The target is a DNA-binding protein, or possibly one domain of it.

Target sequence: MERSRDWFDQAQGDLDHAKSDAERGFHEWSCFSSQQAAEKAVKAVFQRMGGEAWGHSVADLLAELSRHRPVPKDLHDAALELDKAYIPTRNPNAHPSGSPRTRYTQEEASRLINHADKTVRFCADLLA

Starting minibinder sequence: SLNDADFTPEEVEEYRKEAAAHAELFQEEIEKARKLKAAGNLSEAAKNKLRNDLNYQIMKAEFYLDNPLESFSDEEIAELEDILAQGKELVA

This is the structural model for those sequences.
């Protein structure tokens, strides 16, 4: 019944992992975990509302949420950037950690952590 | 697997270093999890955090095992397989 807490706890864990990986220079894993944190935070809100949300796009999840709650435009814009860091496992040349060619900078990792933090805080307010 | 010839030597070296650093961190998380379980009396929040932390490392190990460089040694692969098995046992 309280599966919303499980999703949100996972979202907080992913945000912590994003911060820890960025500090260690694992910028690609940090960006992936930032996207995961935001995705799971929005899914936690859907679970609380008695619905289900499918897929991995934060932007799509927030668009659907906006049909029920006001969602600030800056979170939607942040979600578009976060979604660039999510790479489906079915495409081995576009993996989340980045193949040897895919690189994220420390500045990009920090920016995505901020995007995820804002999304997680927004979802926490809705769950309060 | 990833063909080393598709990448520069620098790209290959960095990927290998990242996998090794992850394996080291996963081993640390396994050790931490074993100590916490042996101590007992974990709250539900602490159990959830431990599970979340191990599941993160499991996902990374699975990534490297699904996407190894052709030049990964048998020892590198065996290490990832061993820590993956230990992590999965601990979250079961």
């Amino acid at each position: 019944m309280e599966r919303s807490r499980d999703w949100f706890d996972q979202a907080q864990g992913d945000l912590d992992h994003a911060k820890s990986d960025a500090e260690r220079g694992f910028h690609e894993w940090s960006c992936f975990s930032s996207q995961q944190a935001a995705e799971k935070a929005v899914k936690a809100v859907f679970q609380r509302m008695g619905g289900e949300a499918w897929g991995h796009s934060v932007a799509d999840l927030l668009a659907e949420l906006s049909r029920h709650r006001p969602v600030p435009k800056d979170l939607h814009d942040a979600a578009l950037e976060l979604d660039k860091a999510y790479i489906p496992t079915r495409n081995p040349n576009a993996h989340p950690s980045g193949s040897p060619r895919t690189r994220y900078t420390q500045e990009e990792a920090s920016r995505l952590i901020n995007h995820a933090d804002k999304t997680v805080r927004f979802c926490a307010d809705l769950l309060a | 697997s990833l063909n080393d010839a598709d990448f520069t030597p620098e790209e290959v070296e960095e990927y290998r270093k990242e996998a090794a650093a992850h394996a080291e961190l996963f081993q640390e998380e396994i050790e931490k999890a074993r100590k916490l379980k042996a101590a007992g009396n974990l709250s539900e929040a602490a159990k959830n955090k431990l599970r979340n932390d191990l599941n993160y490392q499991i996902m990374k190990a699975e990534f490297y095992l699904d996407n190894p460089l052709e030049s990964f040694s048998d020892e590198e692969i065996a290490e990832l397989e061993d820590i993956l098995a230990q992590g999965k046992e601990l979250v079961a």

All structures and binding outcomes here come from prediction, and none from measurement.

## Step 1: Y56R/F63H

In binder helix 2, Y56 lies against target H17, D21 and S33, hydrogen bonding to the last two, while F63 contacts target W29. Adding Y56R/F63H should make little difference to predicted binding. R56 trades those hydrogen bonds for a salt bridge to target D14, but approaches the like-charged target K40. H63 retains W29. Gains and losses may cancel, and the starting design remains the current lead.

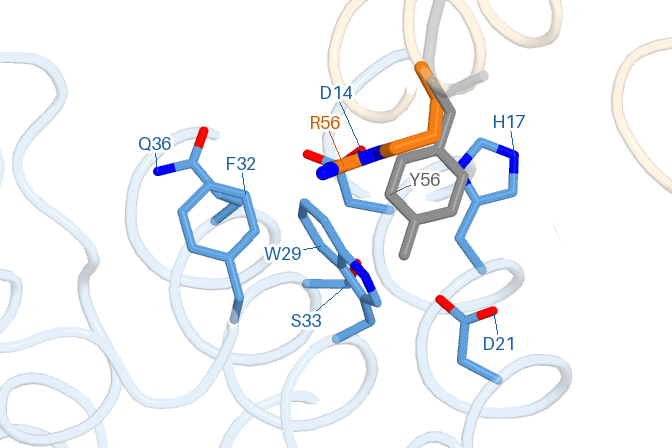
Y56R near target D14, H17, D21 and S33, with the old side chain gray, the new one orange and target residues blue. Only one of the repeated predictions is pictured each time, with dashes for its possible hydrogen bonds; the discussion ignores those that don't recur across predictions.

## Step 2: K60L

Binder K60, in helix 2, forms a salt bridge with target D21 and rests against target W29. K60L appears to hurt predicted binding and is dropped. Leucine keeps the W29 contact but cannot pair with the carboxylate, suggesting that nonpolar contact alone is insufficient here.

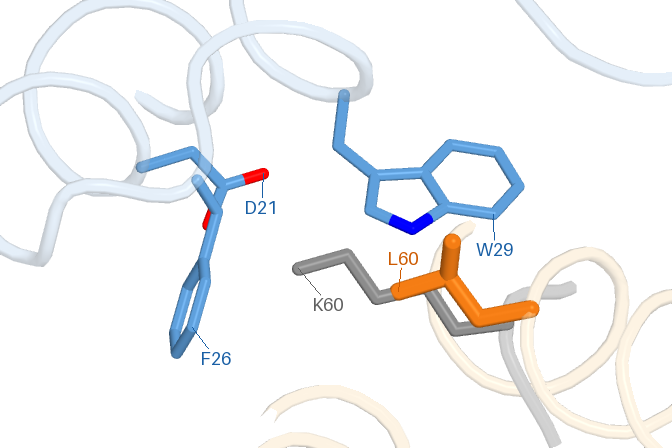
K60L beside target D21, F26 and W29.

## Step 3: E18N

Binder E18, in helix 1, sits close to the similarly charged target E28. Relative to the current lead, E18N is predicted to bind better, and it is carried forward. N18 only grazes target F26 and E28, so the benefit probably comes from relieving repulsion.

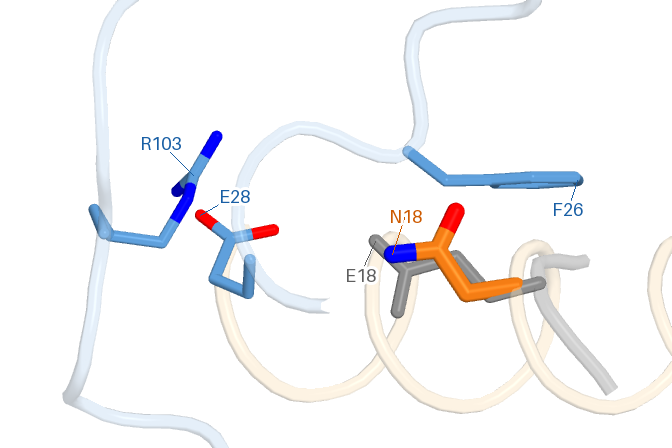
E18N near target F26, E28 and R103.

## Step 4: L25E/K60H/D66K

Binder L25, in helix 1, contacts target R24 and F26. In helix 2, K60 pairs with target D21, and D66 has no consistent partner. With L25E/K60H/D66K, predicted affinity falls sharply, and the set is discarded. E25 forms a salt bridge with R24 but loses F26 and approaches the acidic D21, whose own salt bridge disappears with H60. K66 hydrogen bonds to the target T89 backbone. The less favorable charges around D21 plausibly outweigh the new bonds.

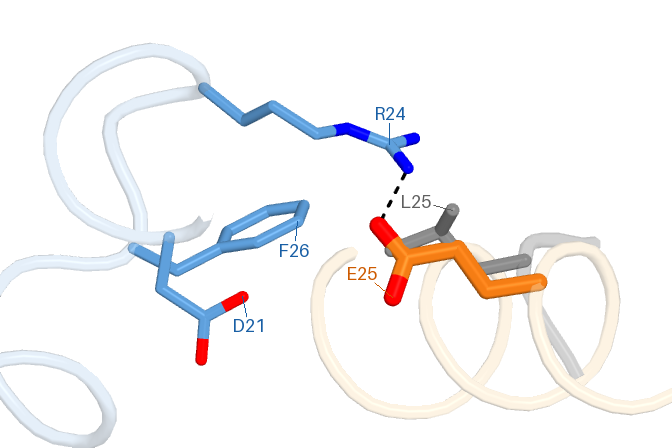
L25E beside target D21, R24 and F26.

## Step 5: R51H/Y56H/E62R

Of these helix 2 residues, only binder Y56 steadily engages the target, at H17, D21 and S33. The computed effect of R51H/Y56H/E62R is a reduction in binding, so the current lead stands. H56 retains H17 and the hydrogen bond to D21 but loses S33, while H51 and R62 find no partners. The smaller ring may fill the site less well, although it is not tested alone.

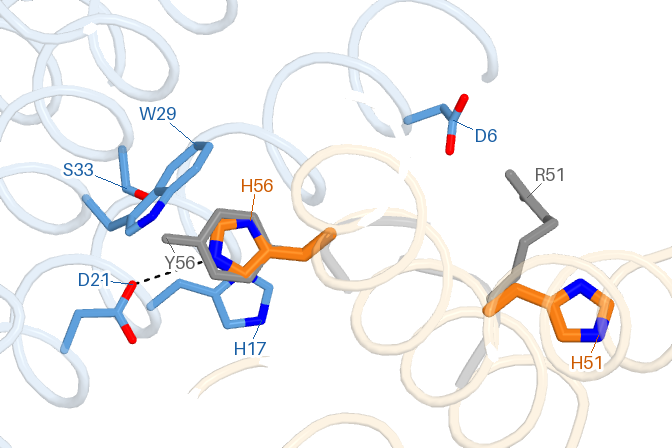
Y56H and R51H, with target D6, H17, D21, W29 and S33.

## Step 6: N18S/Q57E

Binder N18 brushes target F26 and E28, and Q57, in helix 2, makes no lasting contact. N18S/Q57E lowers the modelled affinity and is rejected. Neither new residue holds a target contact, and so small a change at the interface does little to explain the result.

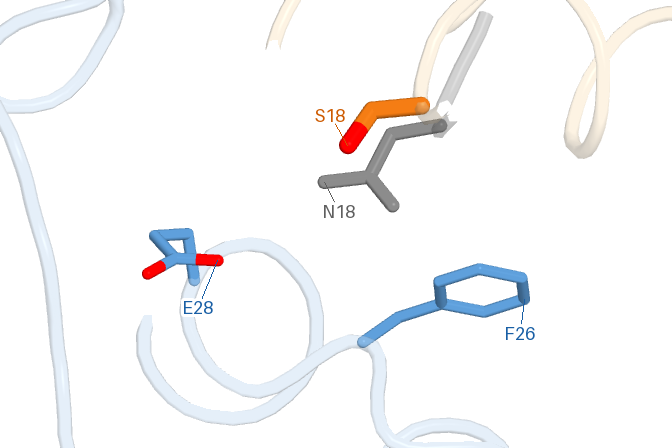
N18S near target F26 and E28.

## Step 7: N52M/K60Y/E62D

In binder helix 2, N52 skims target H17, K60 contacts target D21 and W29, and E62 has no regular partner. Adding N52M/K60Y/E62D should weaken predicted binding, and the set is not retained. M52 reaches target Q10 and G13. Y60 hydrogen bonds to H17 and D21, but the salt bridge is gone, as are the hydrogen bonds from binder D53 to H17 and binder Y56 to D21. Disturbing this polar network is a likely cost.

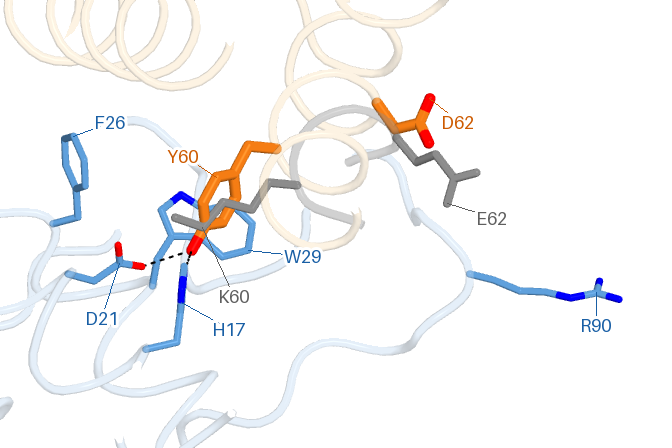
K60Y and E62D, with target H17, D21, F26, W29 and R90.

## Step 8: F7A/Y15R/N18T

Binder F7, in the N-terminal loop, covers target P100 and R101. In helix 1, Y15 meets target S99 and P100, and N18 lightly contacts target F26 and E28. F7A/Y15R/N18T seems to impair modelled binding and is set aside. T18 rests on F26, but A7 and R15 disengage, the binder shifts, and its D6 and E11 lose their hold on this target loop. The two aromatic rings probably help anchor the binder around the proline.

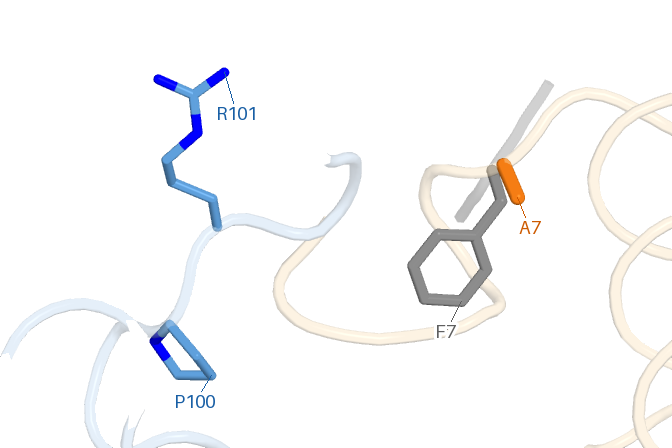
F7A beside target P100 and R101.

## Step 9: L25R

Binder L25 lies against target R24 and F26. Relative to the current lead, L25R is expected to bind about equally well, and it is not adopted. R25 loses F26 and stays against R24 despite their shared charge. The contacts do not explain this tolerance.

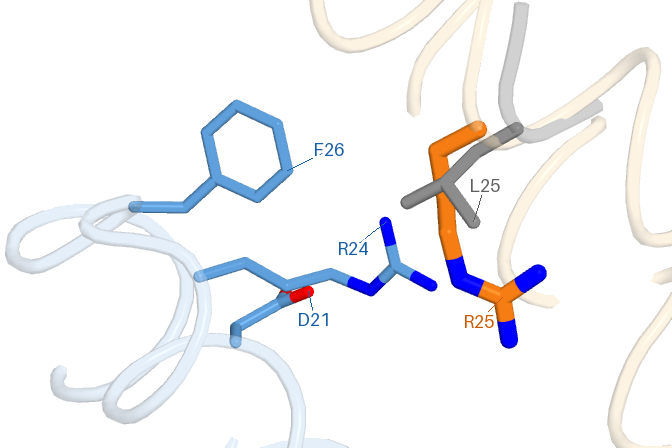
L25R near target D21, R24 and F26.

## Step 10: D6G/F7M/Y56F

In the binder's N-terminal loop, D6 makes a backbone hydrogen bond with target R101, and F7 contacts target P100 and R101. Binder Y56 hydrogen bonds to target D21 and S33. With D6G/F7M/Y56F, predicted affinity decreases, leaving the current lead in place. G6 and M7 lose their target contacts. F56 still touches target H17 and D21 but lacks the hydroxyl needed for hydrogen bonding. Either region could account for the decline.

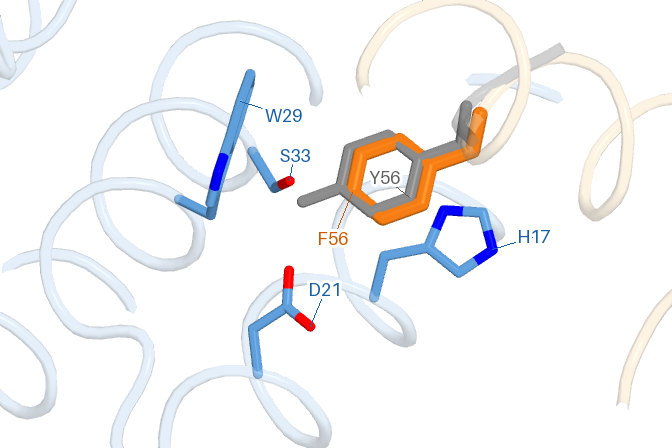
Y56F among target H17, D21, W29 and S33.

## Step 11: F7Y/N52H

Binder F7 sits against target P100 and R101, whereas N52 scarcely reaches target H17. The computed effect of F7Y/N52H is an improvement in binding, and both replacements join the current lead. Y7 preserves the loop contacts. H52 settles against target Q10, G13 and H17, hydrogen bonding to the Q10 backbone and to target D14. A polar ring seems suited to the space over this glycine, although the pair is only assessed together.

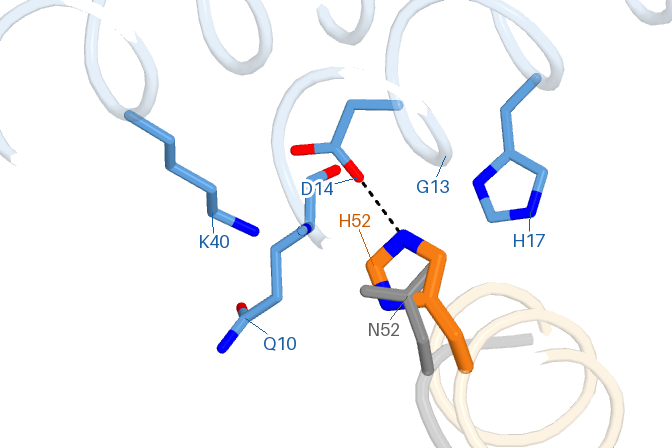
N52H among target Q10, G13, D14, H17 and K40.

## Step 12: H22Q/L25Y/D82E

In binder helix 1, H22 grazes target F26, and L25 contacts target R24 and F26. D82, in helix 3, has no steady partner. H22Q/L25Y/D82E raises predicted affinity, and all three are kept. Each new residue has the same partners as before, so the contacts leave the cause open. Tyrosine may offer a broader surface to the arginine and phenylalanine.

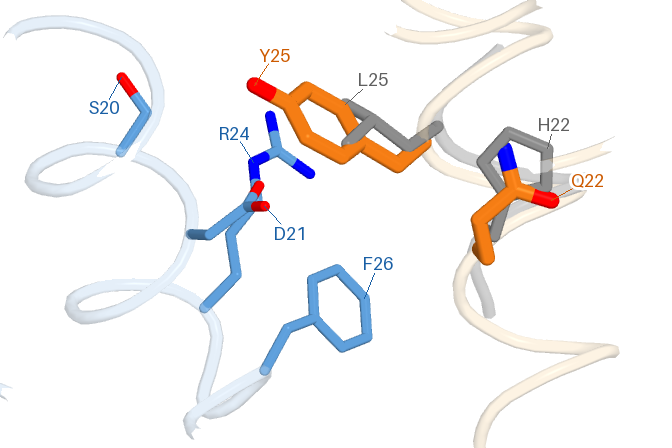
L25Y and H22Q near target S20, D21, R24 and F26.

## Step 13: E14H

Binder E14, in helix 1, makes marginal contact with target R103. Adding E14H should leave predicted binding essentially unchanged, and it is not taken forward. H14 lies against R103 and hydrogen bonds to it, perhaps only making up for the lost attraction between opposite charges.

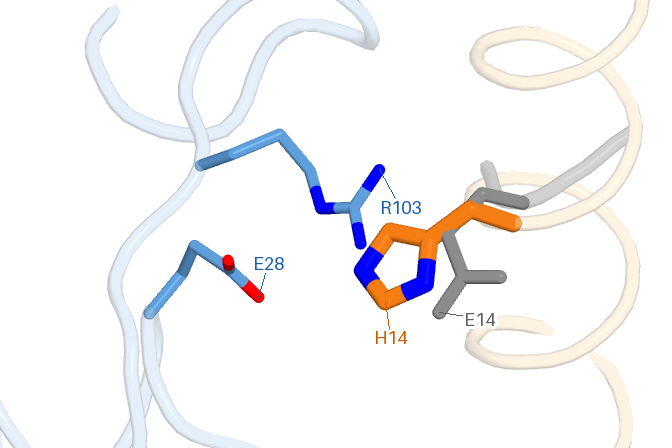
E14H near target E28 and R103.

## Step 14: A21G

Binder A21, in helix 1, rests against target F26. A21G looks neutral for predicted binding, and alanine stays. G21 hardly reaches F26, and binder Y25 loses it. However, binder N18 moves against F26 and binder Q22 engages target D21 and W29, which may compensate.

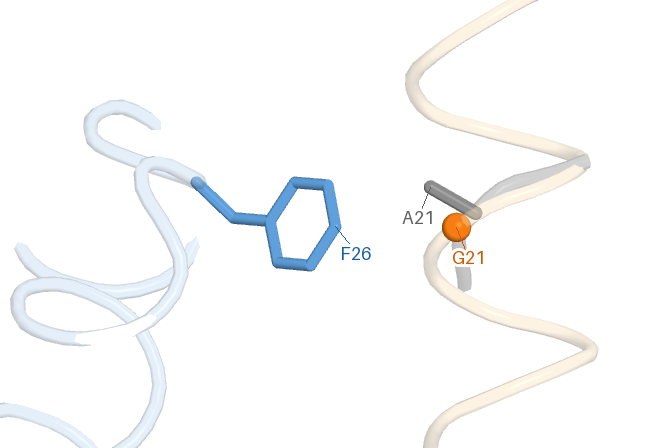
A21G beside target F26.

## Step 15: L2F

Binder L2, in the N-terminal loop, touches target P100. Relative to the current lead, L2F is predicted to bind similarly, so leucine remains. F2 keeps P100 and adds target S99, but extra bulk near the chain end apparently contributes little.

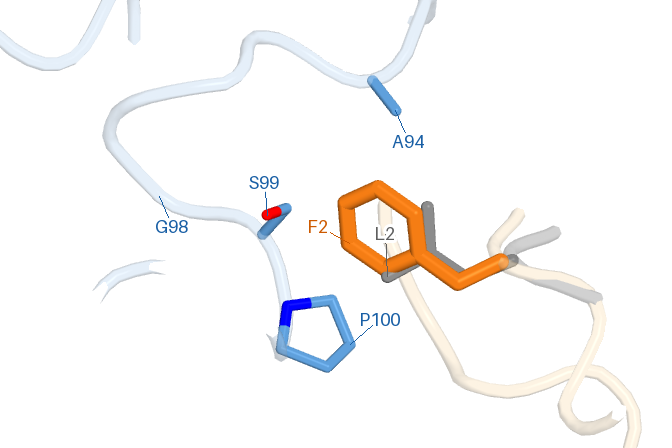
L2F near target A94, G98, S99 and P100.

## Step 16: Y64T

Binder Y64, in helix 2, lies against target W29 and hydrogen bonds to it. With Y64T, predicted affinity stays about level, and the current lead is unchanged. T64 makes no sustained contact. The tyrosine may be dispensable because binder M59, K60 and F63 also surround W29.

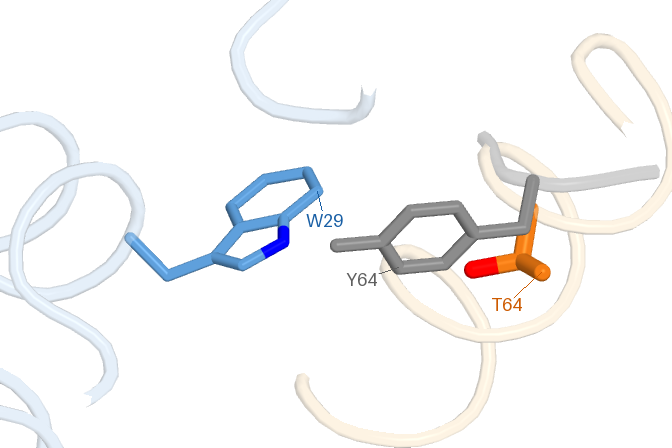
Y64T beside target W29.

## Final design

The best design comes from step 12 and carries F7Y/E18N/H22Q/L25Y/N52H/D82E. It is predicted to bind far better than the starting design, with a confidently modelled interface.

Final sequence: SLNDADYTPEEVEEYRKNAAAQAEYFQEEIEKARKLKAAGNLSEAAKNKLRHDLNYQIMKAEFYLDNPLESFSDEEIAELEEILAQGKELVA

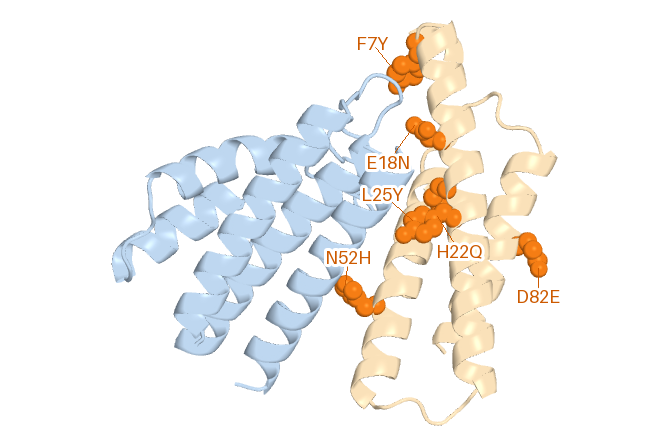
The final complex, with the target pale blue, the binder pale orange and side chains that differ from the start as orange spheres.

The predictions favor a binder whose helix 2 combines polar and nonpolar contacts. Lysine at binder position 60 pairs with target D21, and every design replacing it fares worse. Tyrosine at 56 bonds to target D21 and S33, although arginine is tolerated alongside F63H. Histidine at 52 suits target Q10, G13 and D14, with binder D53 bonding to target H17. Binder M59 and F63 cover target W29, while Y64 appears optional.

Toward the binder's N terminus, the models favor aromatic rings at 7 and 15 against target P100, supported by binder D6 and E11 at target R101. They also favor neutral asparagine at 18 and, as part of a combined replacement, tyrosine at 25 against target R24 and F26. The predictions argue against an acid facing target E28, an unpaired target D21, and removal of the rings around target P100. Added contacts at binder positions 2 and 14 bring no clear predicted gain.